# Fitting a minibinder to 5-hydroxyisourate hydrolase

A surface that mixes greasy and polar groups sets a binder two tasks at once. It has to cover the hydrocarbon, and it has to offer new partners to any polar atoms it cuts off from water. This site on 5-hydroxyisourate hydrolase from Alphaproteobacteria is such a surface, with leucine, isoleucine and proline lying among histidines, serines, tyrosines and basic side chains.

The target sequence is: MLKKLLASAAIASILTVAPAHAAEISTHVLNISQGKGGADVPVTLSKQASDGFWQTVTSTKTQSNGRAEDFGNPENLTPGVYLLSFDVAQYYAGKSDTFFPVITVVFNVTEQDGHYHVPVLLSAYGYSTYRGN

The starting design, a helical minibinder of 90 residues, is: SEDLSEEEKEEKQEALFEEFMETSQKIVRKAKENAEDPNSEEFYEKLFEKLIKAFKEYKKKLKKEFGDVGDFDKDDIKDIIHILIAQFLQ

Here is the predicted structure of the unmutated complex.
Amino acid sequence: MLKKLLASAAIASILTVAPAHAAEISTHVLNISQGKGGADVPVTLSKQASDGFWQTVTSTKTQSNGRAEDFGNPENLTPGVYLLSFDVAQYYAGKSDTFFPVITVVFNVTEQDGHYHVPVLLSAYGYSTYRGN
Amino acid sequence: SEDLSEEEKEEKQEALFEEFMETSQKIVRKAKENAEDPNSEEFYEKLFEKLIKAFKEYKKKLKKEFGDVGDFDKDDIKDIIHILIAQFLQ
Repeated sequence: MLKKLLASAAIASILTVAPAHAAEISTHVLNISQGKGGADVPVTLSKQASDGFWQTVTSTKTQSNGRAEDFGNPENLTPGVYLLSFDVAQYYAGKSDTFFPVITVVFNVTEQDGHYHVPVLLSAYGYSTYRGN
Repeated sequence: SEDLSEEEKEEKQEALFEEFMETSQKIVRKAKENAEDPNSEEFYEKLFEKLIKAFKEYKKKLKKEFGDVGDFDKDDIKDIIHILIAQFLQ
């Protein structure tokens, strides 16, 4: 028992050398017209393939506060061109007109272990985003 | 108690939002006109603080009209104001 615990602690100490990381991507839908986060918005993350087409990495929905921070725990997000797609038409579910039924944000991931936060400001007639960090 | 239709509720929300956006655009325009160095950190920080004040007034109006429909935390407000600055300075 004690020998296993000490070996585990020693292994953990040896293995705490900085491990390699995948890039981290997060987003946040901010419904500024309603003054709250955009809950349950379907979001798809895709990566551009060499032929120029988008390959789906994962899909999720925003949390009750409008955040999506763990896209299904994709372990190997590598540098490349990524696309976030937001199904705004489903978010409204026919409750109001929206000029942009799907919002897309294309961005570069250039660092293997970078953090990329992509907030989206959503209103009835438009959207805006900026480079997080 | 109010029995605003969904359409009437949307119209009021939109009007309050348009007022806030117009106020914010005027704040940014005046700051640019008066700035000696609009690329300085000091300019950005002063503009950021003015827009936070405008946003807080907007939130108060939303709460007055519609009750507590949710709130933005501190990081949400930072994201909102950064987006607005980037949009209006371009």

Every structure and every effect on binding described here comes from computation, not measurement. Each mutant is built from the working design, meaning the best so far, and compared with it. Replacements are always in the binder, and target residues are identified as such.

## L62R + D73R + D76N

What happens when two arginines arrive and two acids leave? L62 in helix 2 grazes target S33, Q34 and G35, and loop residue D73 brushes target R67. D76 in helix 3 hydrogen-bonds to target H28, rests against target L30 and forms a salt bridge with R67.

Predicted affinity falls steeply, and the model cannot place the mutant with confidence. Added positive charge near target R67 and a broken salt bridge are plausible causes, though the three replacements cannot be separated.

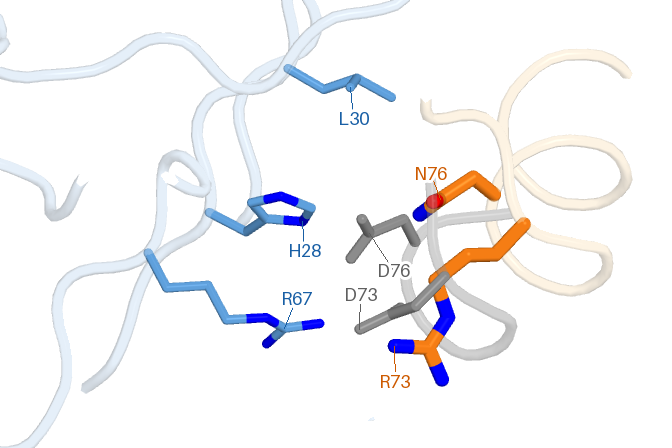
D76N and D73R beside target H28, L30 and R67, with old side chains in gray, new ones in orange and target residues in blue. Only one of the repeated predictions is pictured each time, with dashes for its possible hydrogen bonds; the text goes by what most predictions agree on, which may be fewer bonds.

## H82N

Can asparagine stand in for H82, which lies against target Y130 from helix 3?

The replacement is predicted to be harmless but no help, so it is not kept. N82 stays against Y130 and adds a hydrogen bond to it, while binder E14 loses its packing against target Y125. The two changes may offset each other.

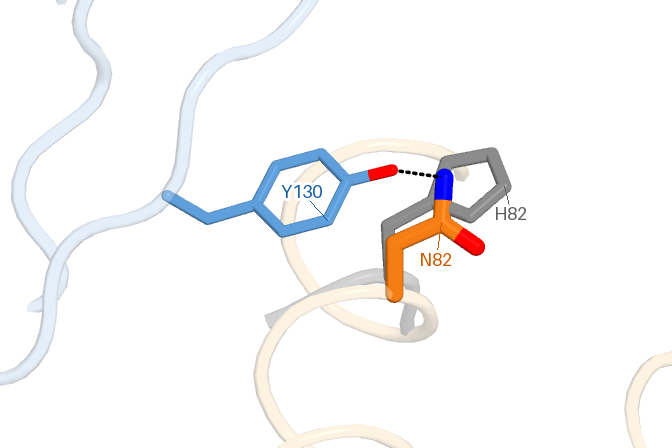
H82N next to target Y130.

## E10K + D71E + F72M

How does a charge reversal in helix 1 combine with two loop replacements? E10 skims target K95 and S96, D71 skims target G35, and F72 covers target L30, G35 and K36.

Predicted binding holds about level, and the working design stays. M72 retains target G35 and K36 but misses L30, K10 just reaches target S96, and E71 has no lasting partner. Binder K59 settles against target G35 as binder E14 loses its packing on target Y125, so gains and losses may balance.

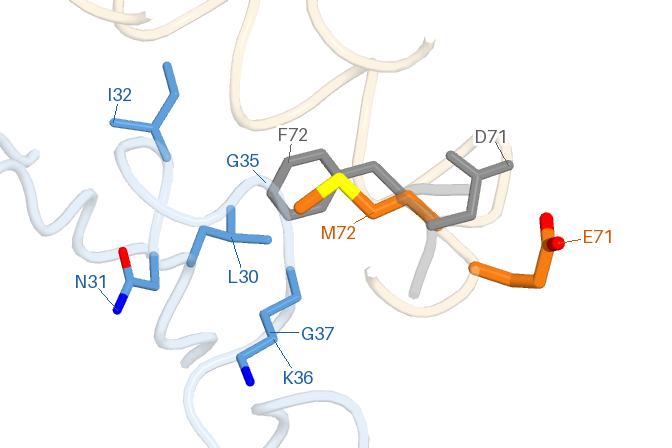
F72M and D71E with target L30, I32, G35, K36 and their neighbors.

## E10Q

Does it matter if E10, at the fringe of target K95 and S96, becomes a neutral glutamine?

By the model, this mutant is about as likely to bind as before, and it is set aside. Q10 only brushes target S96. This position is probably too peripheral for its charge to count for much.

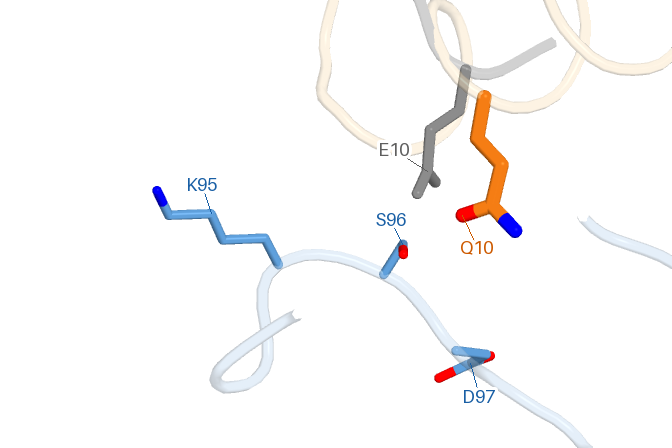
E10Q near target K95, S96 and D97.

## Y58V + D73Y

What if helix 2 loses a tyrosine and the following loop gains one? Y58 hydrogen-bonds to the backbone of target I32, while D73 makes glancing contact with target R67.

The result is a large predicted loss, with no reliable bound arrangement. Valine cannot supply the hydrogen bond, and Y73 puts a bulky ring where an acid sat near arginine. Either could be responsible.

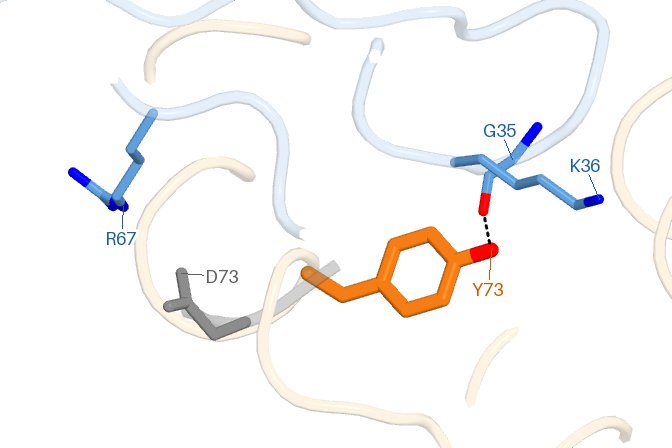
D73Y with target G35, K36 and R67.

## E14F + I83D

Can one position trade charge for hydrocarbon while another does the reverse? E14 in helix 1 touches and hydrogen-bonds to target Y125. I83 in helix 3 nestles among target P119, L121, S128 and Y130.

The pair is predicted to impair binding severely, and no convincing complex emerges. Burying aspartate against a largely nonpolar patch is likely to be costly, although losing the bond from E14 may contribute.

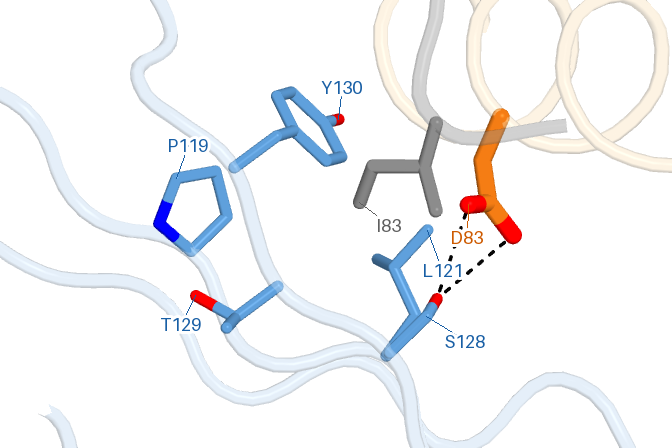
I83D among target P119, L121, S128, T129 and Y130.

## F55L

What does a smaller hydrophobic side chain do at F55, which leans on target I32 from helix 2?

Predicted affinity rises, and this mutant becomes the working design. L55 itself hardly reaches I32, but binder Y58, F72 and I80 all now close against it, while E14 loses its packing on target Y125. Removing the ring seems to let its neighbors fit around the target's isoleucine.

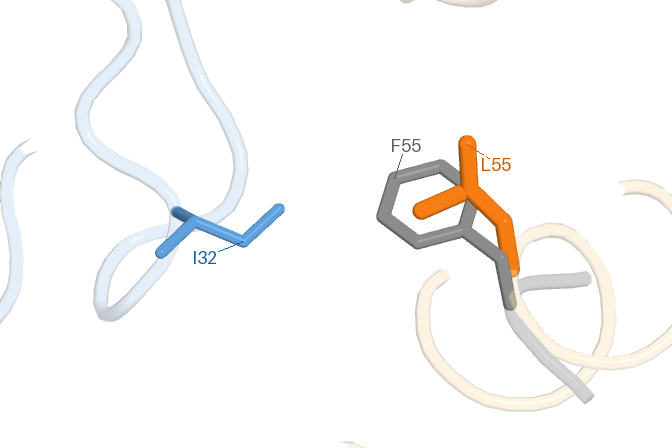
F55L beside target I32.

## L55F + I80F

Is there room for phenylalanine at both 55 and 80? L55 lightly contacts target I32, and I80 in helix 3 sits against target I32 and L121.

This mutant is far less likely to bind, by the model, which finds no dependable placement for it. It amounts to the starting design plus I80F, and that design does form a modelled interface. The ring at 80 is therefore the likely obstacle, perhaps through crowding.

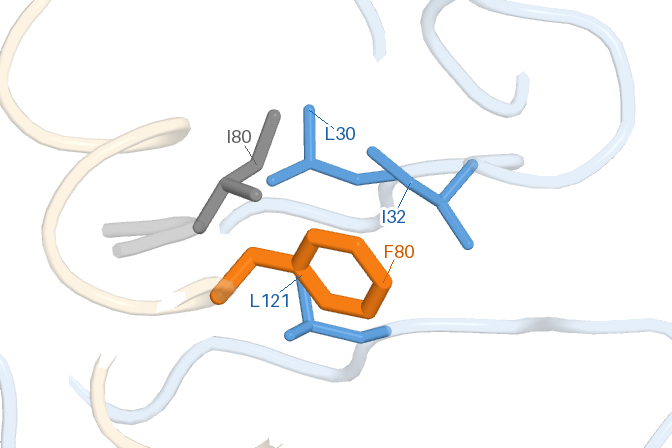
I80F with target L30, I32 and L121.

## I83K + L84W

Will helix 3 accept lysine and tryptophan side by side? I83 now contacts target P119, L121, S128, T129 and Y130, whereas L84 has no consistent target partner.

The change is predicted to be very harmful, leaving no trustworthy complex to inspect. Both charges at 83 have now accompanied large losses, which suggests that the patch prefers hydrocarbon. Neither was tried alone, however, and W84 could disturb the binder's own packing.

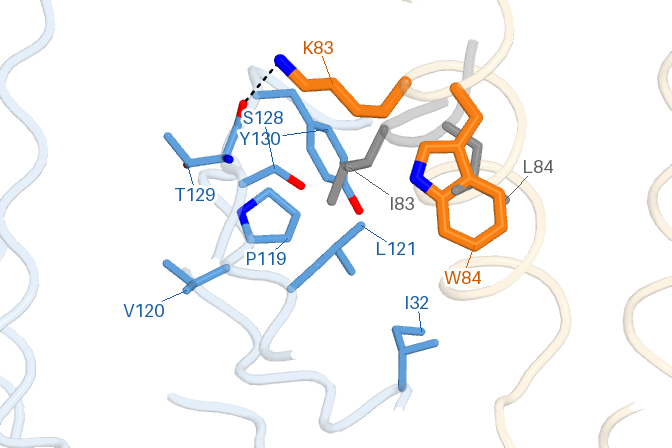
I83K and L84W near target I32, P119, L121, Y130 and adjoining residues.

## F72M

How does methionine fare on its own at F72, whose ring now spans target L30, I32, G35 and K36?

It is predicted to impair binding, so phenylalanine stays. M72 holds on to target G35 alone. The same replacement was tolerated earlier with two companions and before F55L, so the ring may matter more once it helps enclose target I32.

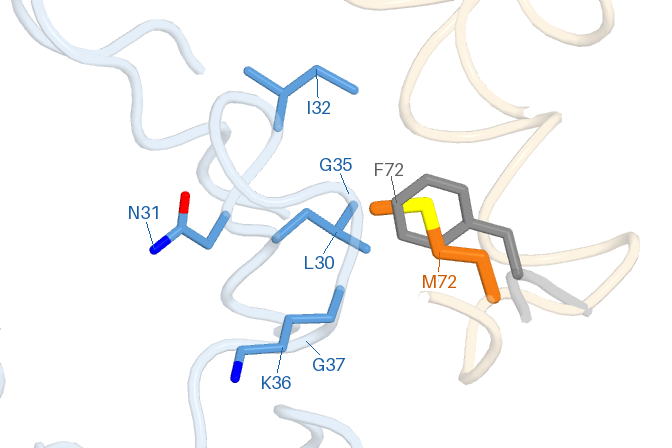
F72M against target L30, I32, G35, K36 and nearby residues.

## D71E

Does a longer acid change anything at D71, a loop residue with no stable hold on the target?

Predicted affinity is essentially unchanged, and the replacement is not adopted. E71 finds no partner either, as expected of a side chain facing solvent. Binder I80 slips off target L121 at no evident cost.

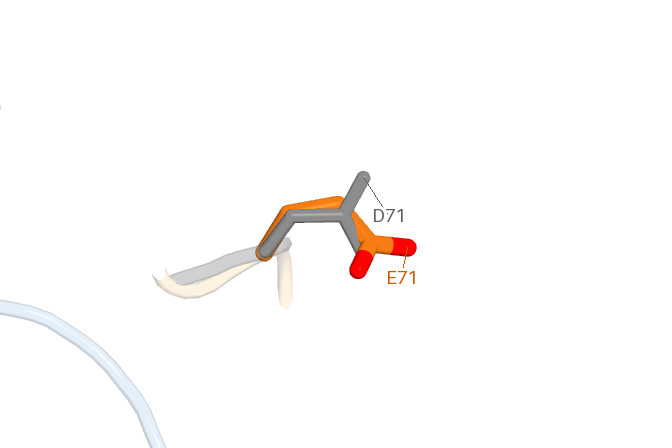
D71E, with no target residue close enough to draw.

## F17E + V69A

What follows when an interface ring becomes an acid and a loop valine shrinks? F17 in helix 1 lies across target I32, S33, S123 and Y125, and V69 grazes target Q34, G35 and K36.

The pair brings a predicted gain and is carried forward. E17 contacts target I32, S33, S123 and A124, hydrogen-bonding to S33 and the A124 backbone, while A69 remains marginal. The new bonds may outweigh the contacts lost between binder E18 and target Y125 and between binder I80 and target L121, though V69A could share the credit.

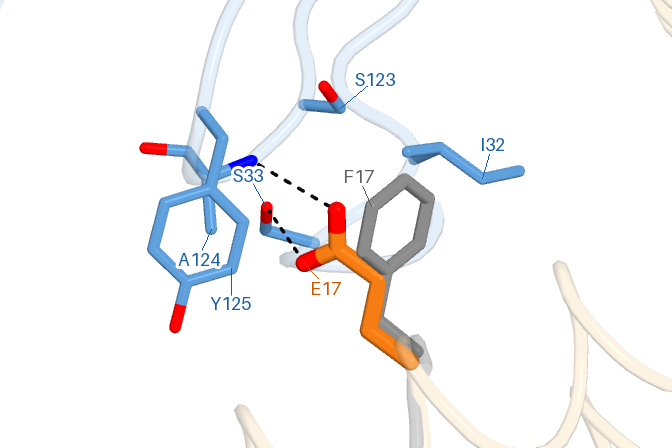
F17E with target I32, S33, S123, A124 and Y125.

## K59R + D79L

Can arginine and leucine take over from two hydrogen-bonding residues? K59 in helix 2 bonds to the backbone of target G35. D79 in helix 3 bonds to target H117 and rests on target P119.

Predicted affinity drops sharply. R59 has no steady contact, and L79 lies against target H28, L30 and P119 but cannot bond to H117. The extra nonpolar contact apparently fails to repay the lost polar links, and either replacement may be at fault.

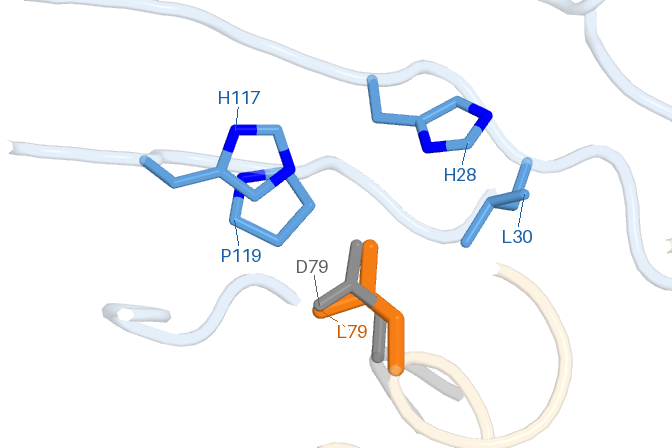
D79L among target H28, L30, H117 and P119.

## E18R + K53P + H82N

What comes of combining a charge reversal, a proline and asparagine at 82? Neither E18 in helix 1 nor K53 in helix 2 steadily engages the target, while H82 now both touches and hydrogen-bonds to target Y130.

Together they are predicted to improve binding, and all three join the working design. R18 hydrogen-bonds to target Y125, and N82 preserves the Y130 contacts. Binder M21 gains target I32 as F72 lets go of target L30.

H82N alone was neutral earlier, making the arginine's reach a tempting explanation. But proline often bends a helix, and the contacts do not reveal its part.

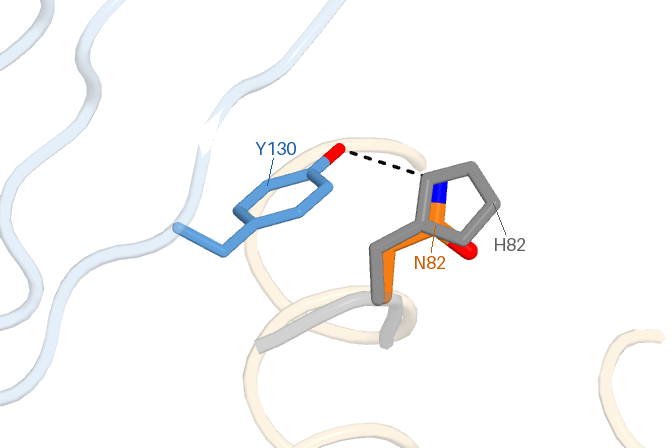
H82N alongside target Y130.

## E17Q + D79N

Do amides serve as well as acids? E17 hydrogen-bonds to target S33 and the backbone of target A124. D79 sits on target P119 and now bonds to both target H28 and H117.

A large predicted loss follows. Q17 reproduces the glutamate's contacts, but N79 loses both histidine bonds, and binder M21 leaves target I32. This points to the carboxylate at 79, generally a stronger hydrogen-bond acceptor than an amide, without excluding a role for charge at 17.

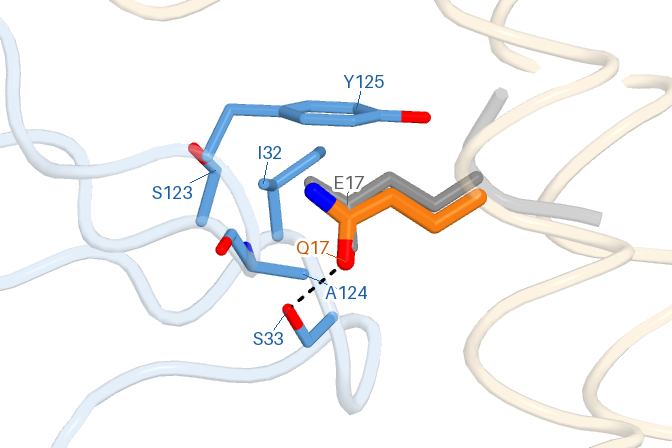
E17Q near target I32, S33, S123, A124 and Y125.

## E17D + E33A + D71E

What if one acid is shortened, one removed and one lengthened? E17 fits against target S33, S123 and A124, while binder E33 in helix 1 and D71 in the loop have no regular target contacts.

The combination is predicted to be helpful and is kept. D17 maintains both hydrogen bonds, and A33 and E71 stay out of the interface. Binder M21 moves from target I32 to S123 and Y125, D79 gains a bond to target Y130, and R18 loses its bond to target Y125. The shorter acid may reseat helix 1, but its effect is not isolated.

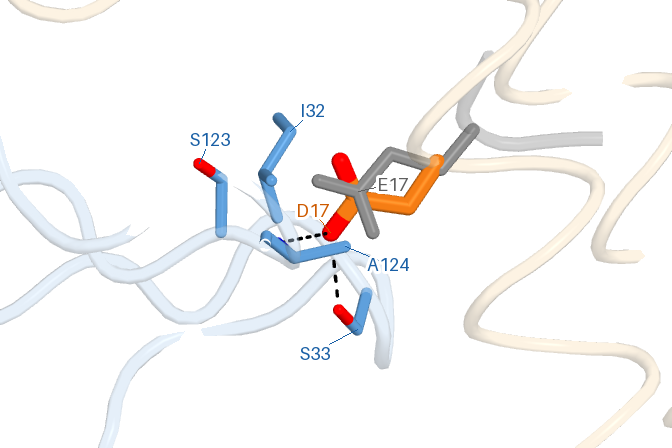
E17D with target I32, S33, S123 and A124.

## D79A

Is a methyl group enough at D79, which touches target P119 and hydrogen-bonds to target H117 and Y130?

By the model, the mutant is much less likely to bind, and aspartate stays. A79 keeps the P119 contact but makes neither bond, while binder I80 regains target L121 and I83 loses target T129. This single replacement shows that the position matters, and the leucine and asparagine mutants fit the inference that it needs a carboxylate.

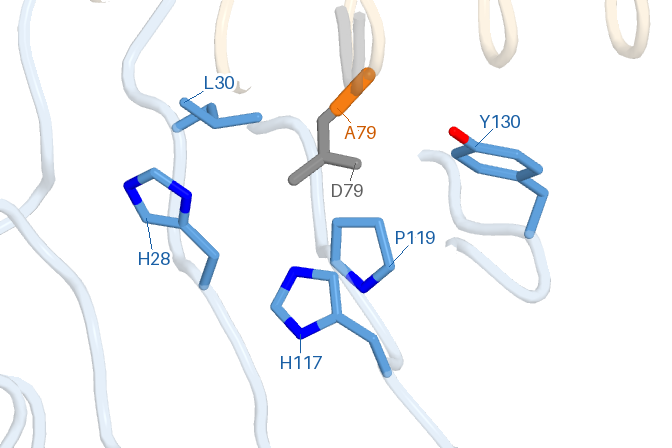
D79A with target H28, L30, H117, P119 and Y130.

## The final design

The best design carries F17D + E18R + E33A + K53P + F55L + V69A + D71E + H82N. It is predicted to bind far better than the starting design, and its interface is modelled with confidence.

Its sequence is: SEDLSEEEKEEKQEALDREFMETSQKIVRKAKANAEDPNSEEFYEKLFEKLIPALKEYKKKLKKEFGDAGEFDKDDIKDIINILIAQFLQ

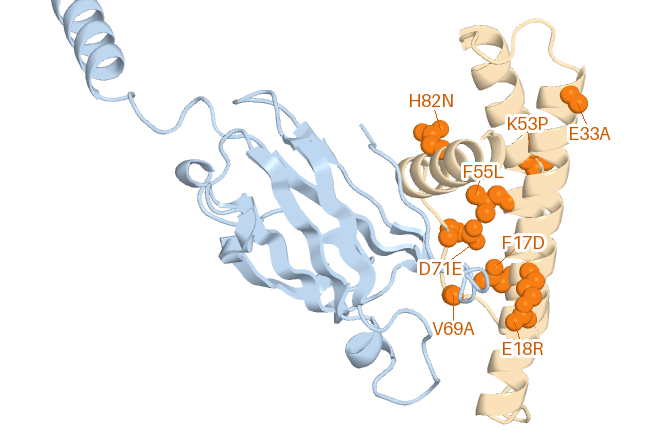
The whole final complex, with the target in pale blue, the binder in pale orange and side chains that differ from the start as orange spheres.

## What this target wants from a binder

The predictions favor a closely fitted hydrophobic center. Binder F20, Y58, F72 and I80 surround target I32, with leucine preferred to phenylalanine at 55 and phenylalanine to methionine at 72. Binder I83 supplies an aliphatic side chain to the patch formed by target P119, L121 and Y130.

Around that center, they favor well-placed polar groups. The clearest case is aspartate at 79, facing target H117 and Y130. The best model also has a short acid at 17 for target S33 and the A124 backbone, and acids at 73 and 76 for target R67. Binder Y58 and K59 bond to the target's backbone, E22 to target Y125 and Q87 to target S128. Histidine or asparagine serves at 82, and positions 10 and 71 tolerate the replacements tried.

The predictions argue against removing the acid at 79 or crowding position 80 with a ring. Less certainly, because those replacements came in groups, they also disfavor a charge at 83, losing the tyrosine at 58, and stripping negative charge from the positions that face target R67.